# Substitutions in a minibinder against a WYL domain-containing protein

The starting design is a 93-residue helical minibinder that lays its second helix across the β-strands of a WYL domain-containing protein from Sphingopyxis, with its first helix along one edge. All structures and effects on binding here are computed, so they are presumably reasonable estimates but not measurements.

Target sequence: MNIIELAVEALDRAIPLCILYEGKPKTIEVHAVGLSVKDNAPVIRGFQIDGEASRPLPCWALLRVDKIEEAGFGTPTSDAPRPGYVQGDKQMSKIIREIVL

Starting binder: HREESEEEEEEEEERRRRVRKLAERLDKEIRILETVPPDAENILRVAREIIIYLQLFFNRAEGGGREEAERFAARFEAVLARRLAELEEEEAQ

The two are predicted to dock like this:
Amino acid sequence: MNIIELAVEALDRAIPLCILYEGKPKTIEVHAVGLSVKDNAPVIRGFQIDGEASRPLPCWALLRVDKIEEAGFGTPTSDAPRPGYVQGDKQMSKIIREIVL
Amino acid sequence: HREESEEEEEEEEERRRRVRKLAERLDKEIRILETVPPDAENILRVAREIIIYLQLFFNRAEGGGREEAERFAARFEAVLARRLAELEEEEAQ
Repeated sequence: MNIIELAVEALDRAIPLCILYEGKPKTIEVHAVGLSVKDNAPVIRGFQIDGEASRPLPCWALLRVDKIEEAGFGTPTSDAPRPGYVQGDKQMSKIIREIVL
Repeated sequence: HREESEEEEEEEEERRRRVRKLAERLDKEIRILETVPPDAENILRVAREIIIYLQLFFNRAEGGGREEAERFAARFEAVLARRLAELEEEEAQ
């Protein structure tokens, strides 16, 4: 199962996704999977609940799939959708899957 | 057949390389847990990061890799228990 498939599955099943992003361990709650407006590369809109971040947790992030080195399902259950998620993410040129509010 | 066999061999080597990298990162983080200053914030922060690495390792640990993952988990649990006991003892003084 590739990373996009894992992210969609995590979103659909309400399971957190554990990743290594640029070598940093992160646990995220996937809210949308799509393509970046900048270059149509795959991206994930995630709410980071644990791990290493440059901002205080919890925080929103738009993560590039090509920078994810590892991905797998986490535990416990995801509490998505989180306050602050905006339907129709404007940073995505195409939305492959998005959480239902 | 030859191109398919080479592709399969390259994929297997890449998989092994990724597992090895996870193991190296996990070993390093557990060593950090052994030595971080004895305060609850540092111990728990490092412990939560190790849990993320363990989850990723277990997700990849199909077949024979499960034993190695279980050994990492056991080592982590032992180190964490020791560090928490040390913290409790220090706070009681």

At the centre, binder residues I52, Y53 and L56 cover a largely nonpolar patch formed by target C18, L20 and P25. Binder Q55 and N59 hydrogen-bond to target T75 and the backbone of F73, respectively. The target's rim is acidic, with D50 and E52 on one side and E69 and E70 on the other.

## Candidate 1: I52T

Binder I52, on helix 2, rests against target C18, P25 and K26. Threonine keeps its β-branching but is smaller and polar. The candidate scores far below the starting design, which remains the incumbent. No reliable binding arrangement emerges, possibly because this design depends on isoleucine's nonpolar bulk.

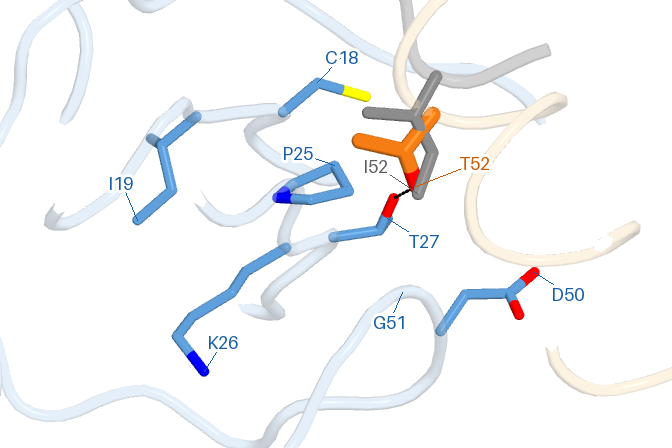
I52T beside target C18, P25, K26 and T27, with the old side chain gray, the new one orange and target residues blue. These views use one predicted model apiece and draw its polar contacts as dashes; the text follows the consensus of the predictions, so the two can differ.

## Candidate 2: R18Y

On helix 1, binder R18 only grazes target E69 and E70. Tyrosine here is predicted to impair binding severely, leaving the binder's placement uncertain. Losing a positive charge near two glutamates may matter, although such faint contacts do not explain so large a drop.

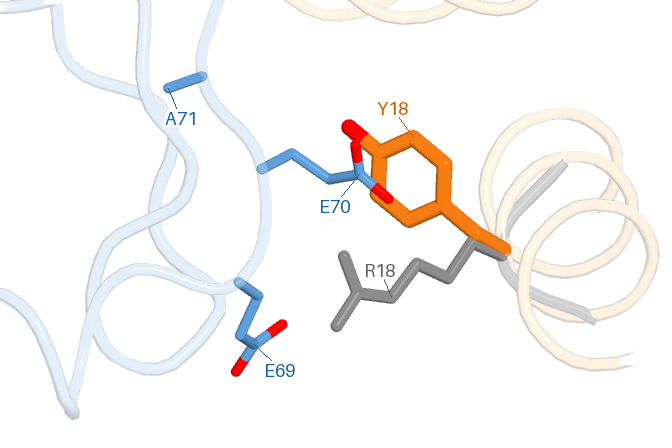
R18Y overlaid on the earlier design's pose, near target E69, E70 and A71.

## Candidate 3: L22Y

Binder L22, also on helix 1, lies against target E70. The tyrosine variant is expected to be a much weaker binder. It finds no dependable docking position, perhaps because the ring is too bulky for the space that leucine fills.

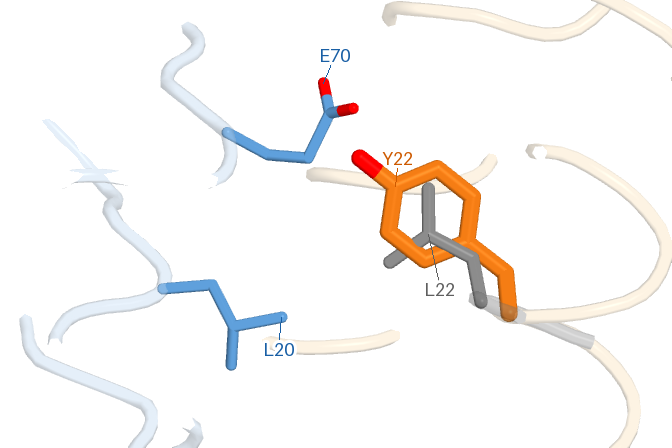
L22Y with target L20 and E70.

## Candidate 4: L22M

Flexible methionine now replaces the same leucine beside target E70. This candidate scores below the incumbent. M22 still meets E70, but binder R60 loses its packing against that glutamate, suggesting that the new shape disturbs a shared contact.

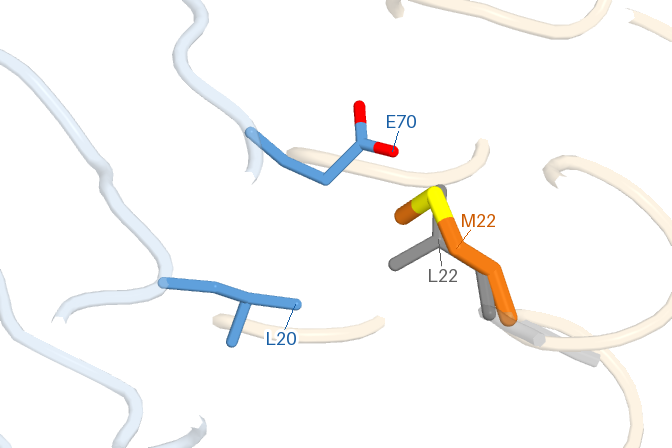
L22M next to target L20 and E70.

## Candidate 5: R48H

Binder R48, on helix 2, leans on target D50. With histidine, predicted binding is essentially unchanged, and the incumbent stays. H48 keeps the packing and hydrogen-bonds to D50, which may offset the loss of arginine's charge.

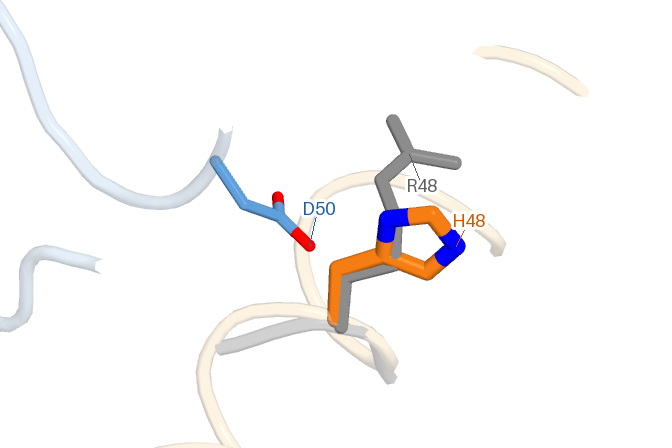
R48H beside target D50.

## Candidate 6: R25K

Binder R25, on helix 1, touches target L20 and forms a salt bridge with E69. The lysine variant scores about level with the incumbent and is not retained. K25 keeps the L20 contact without the bridge, so that ion pair seems to contribute little.

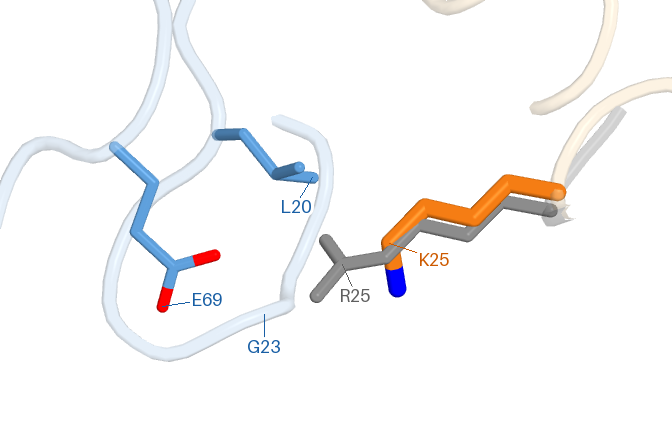
R25K with target L20, G23 and E69.

## Candidate 7: L22A

Alanine trims binder L22, which contacts target E70, to a methyl group. The substitution is predicted to impair binding. A22 has no persistent contact with the target, and the three replacements together suggest that leucine's size and shape suit this position in the starting design.

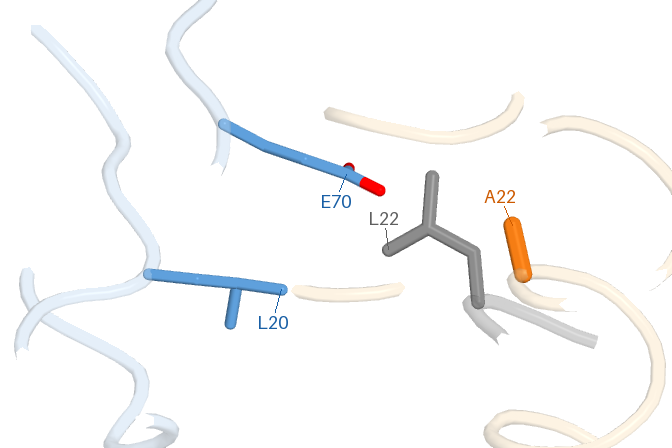
L22A near target L20 and E70.

## Candidate 8: R48Y

Tyrosine takes the place of binder R48, which rests on target D50. The result is expected to be a weaker binder. Y48 hardly reaches the aspartate; unlike histidine, the larger ring apparently cannot find a useful orientation toward it.

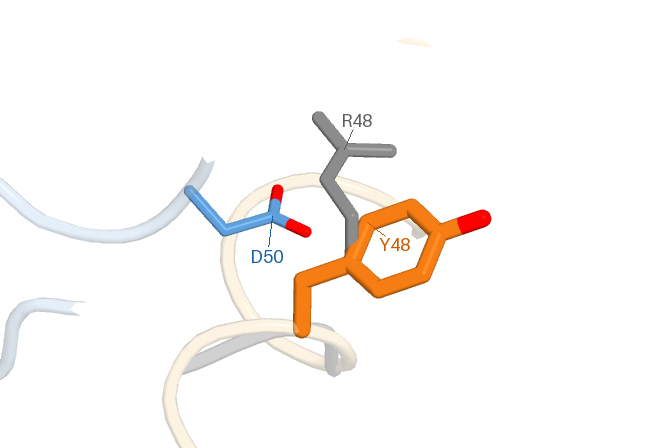
R48Y beside target D50.

## Candidate 9: I52V

Valine shortens binder I52 by one carbon where it meets target C18, P25 and K26. The candidate scores far below the incumbent and has no convincing bound position. Since valine is nonpolar, lost volume is a plausible cause of both this result and the threonine one.

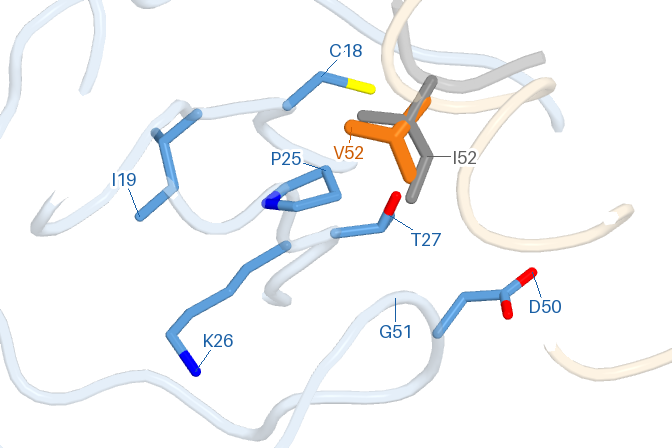
I52V among target C18, P25, K26 and T27.

## Candidate 10: R25D

Aspartate reverses the charge of binder R25, the partner of target L20 and E69. Predicted binding hardly moves, and arginine stays. D25 has no salt bridge and merely brushes L20, further evidence that these peripheral contacts are dispensable.

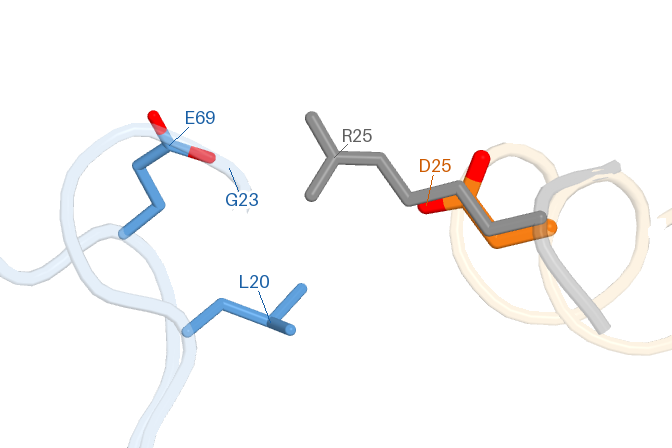
R25D with target L20, G23 and E69.

## Candidate 11: L56R

Binder L56, on helix 2, nestles among target C18, I19, L20, E70 and A71. Arginine is predicted to impair binding greatly, and the complex cannot be placed with confidence. A long, charged side chain probably fits poorly here and would have to shed water to enter.

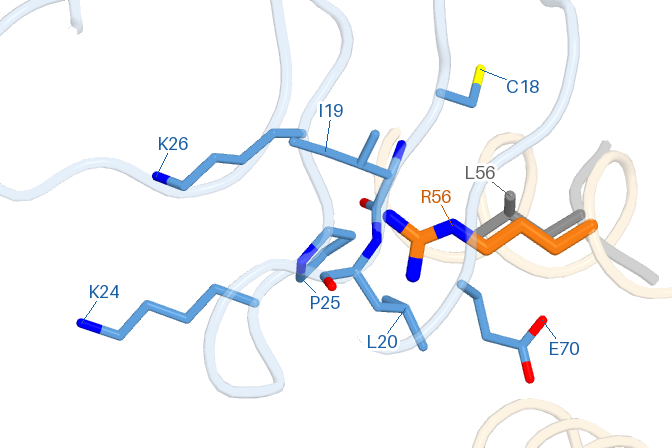
L56R overlaid on the earlier design's pose, among target C18, I19, L20 and E70.

## Candidate 12: E49K

Binder E49, on helix 2, touches target P25 and sits close to the like-charged target E52. The lysine variant is expected to be a stronger binder and becomes the incumbent. K49 retains P25 while packing against E52 and forming a salt bridge with it. Turning repulsion into attraction is the likely benefit.

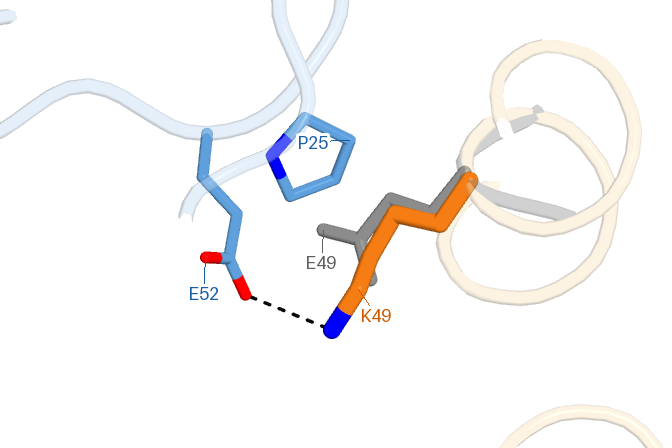
E49K beside target P25 and E52.

## Candidate 13: I52T

Threonine again replaces binder I52 over target C18, P25 and K26, now with K49 present. This candidate scores above the incumbent, so both substitutions carry forward.

T52 keeps those contacts and hydrogen-bonds to target T27. Elsewhere, binder R18 gains a salt bridge to target E70, binder R48 meets target L57, and binder Q55 bonds to the backbone of target T75. Binder L22 loses its contact with E70, and K49 its salt bridge.

The same substitution thus has opposite predicted effects in designs that differ only at position 49. One interpretation is that relieving the repulsion makes docking less dependent on isoleucine's bulk, allowing the hydroxyl to find a partner.

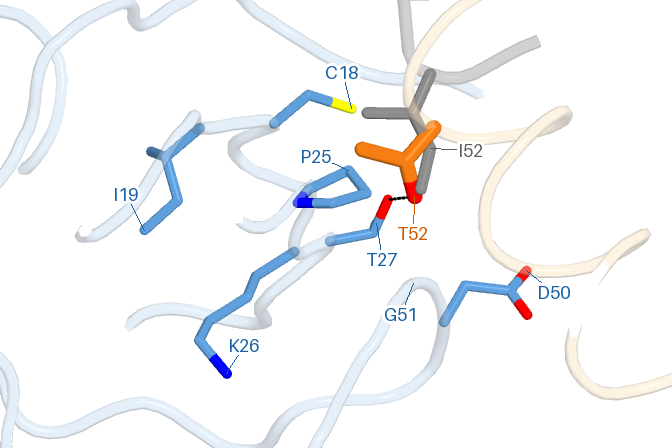
I52T among target C18, P25, K26 and T27.

## Candidate 14: K49Y

Binder K49 now lies against target P25 and E52. Exchanging it for tyrosine gives what is expected to be a far weaker binder, with no trustworthy placement. Positive charge may help here even without a direct salt bridge, or the ring may simply not fit.

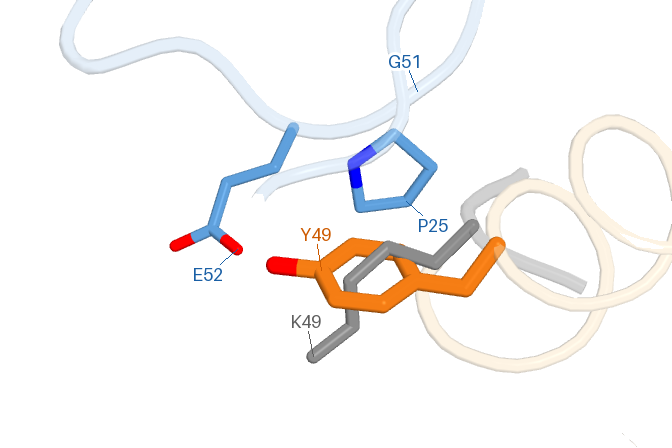
K49Y near target P25, G51 and E52.

## Candidate 15: A40S

Binder A40, on helix 2, makes no lasting contact with the target. Serine leaves predicted binding about the same and is not kept. It also stays clear of the target, which presumably explains the indifference.

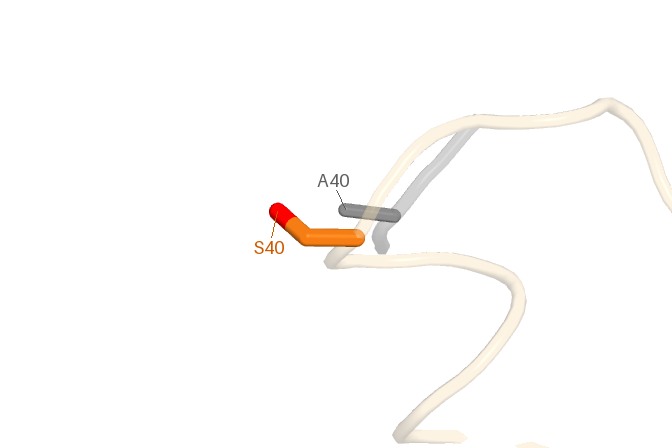
A40S, with no target residue close enough to be drawn.

## Candidate 16: Q55L

Binder Q55, on helix 2, touches target C18 and G74 and hydrogen-bonds to both the side chain and backbone of T75. The leucine variant scores below the incumbent. L55 retains only the C18 contact, and the loss of the amide's hydrogen bonds is the probable cost.

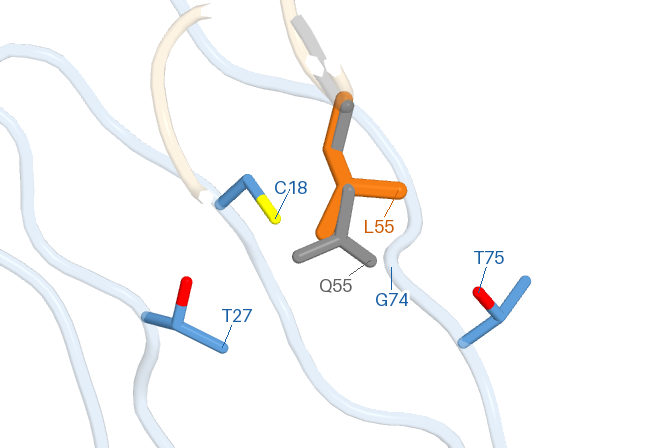
Q55L with target C18, T27, G74 and T75.

## Candidate 17: R60V

Binder R60, on helix 2, forms a salt bridge with target E70 and a hydrogen bond to the backbone of A71. Valine is predicted to improve binding and joins E49K and I52T in the incumbent. V60 only skims E70, while binder T52 loses its contact with target C18, and binder L56 its contact with target L20. These losses do not explain the gain.

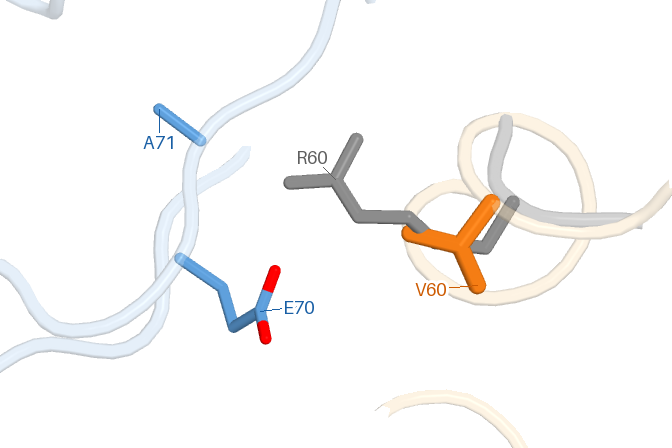
R60V beside target E70 and A71.

## Candidate 18: Y53H

Binder Y53, on helix 2, spans target L20 and P25. With histidine, the candidate scores far below the incumbent. H53 reaches only P25, and binder R48 loses a backbone hydrogen bond with target G51. Binder R25 and K49 regain salt bridges to target E69 and E52, and T52 again meets target C18. These gains apparently cannot replace the larger ring's coverage of L20.

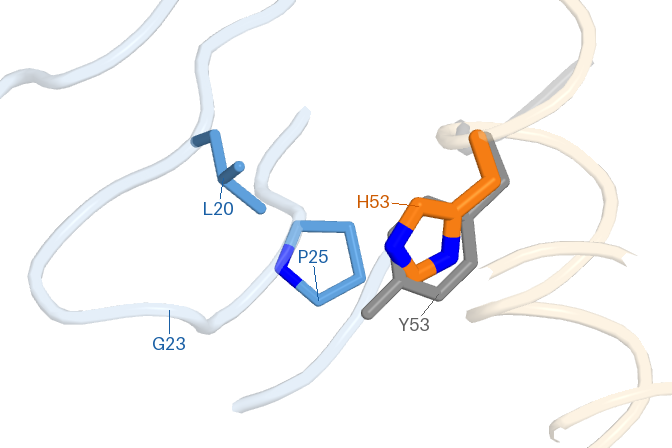
Y53H with target L20, G23 and P25.

## Candidate 19: I51R

Binder I51, on helix 2, makes only glancing contact with target D50. Arginine is predicted to improve binding and is kept. R51 forms a salt bridge with D50, and binder T52 recovers its contact with target C18. Binder R48 gives up the salt bridge it has by now formed with D50, along with a hydrogen bond to the backbone of target I49. Position 51 may offer the better approach to the aspartate.

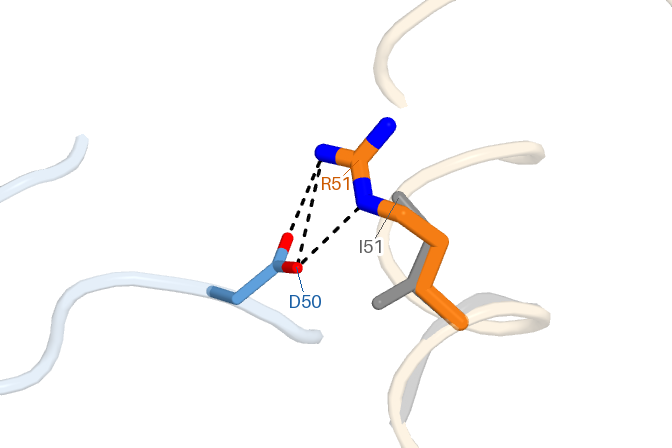
I51R beside target D50.

## The design with E49K, I51R, T52 and V60

The best design overall carries E49K, I51R, I52T and R60V. It scores far above the starting design, and its interface is predicted with confidence.

Final binder: HREESEEEEEEEEERRRRVRKLAERLDKEIRILETVPPDAENILRVARKIRTYLQLFFNVAEGGGREEAERFAARFEAVLARRLAELEEEEAQ

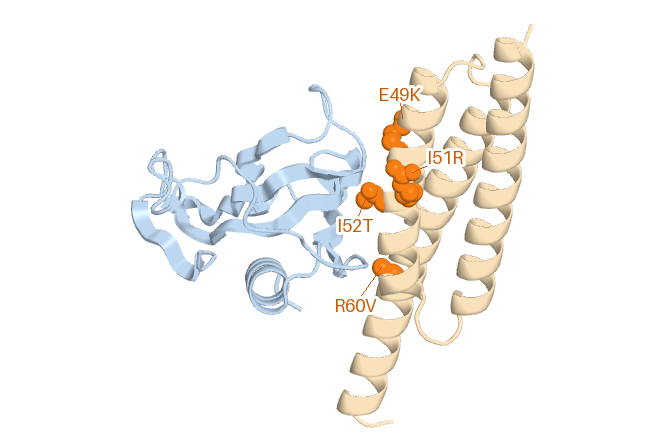
The whole final complex, with the target pale blue, the binder pale orange and side chains that differ from the start as orange spheres.

## What this target wants from a binder

The predictions favor a helix that covers the target's patch around C18, L20 and P25, with a large aromatic residue at binder position 53 and leucine at 56. Histidine at 53 and arginine at 56 are strongly disfavored. At 52, threonine is preferred once K49 is present, whereas with E49 neither smaller residue can stand in for isoleucine. Beside this core, glutamine at 55 is favored for its hydrogen bonds to target T75. Binder N59 holds the backbone of target F73 in both the first and final designs, although no substitution tests it.

At the acidic rim, the predictions favor lysine at binder position 49, facing target E52, and arginine at 51, facing D50. Binder R18 and K21 both pair with target E70 in the final design, but not every salt bridge is valuable: position 25 tolerates charge reversal, and valine scores above arginine at 60. In the starting design, leucine is the best residue tried at 22, and either arginine or histidine suits 48. Tyrosine, well suited to the central patch, is predicted to impair binding at each rim position where it is tried: 18, 22, 48 and 49.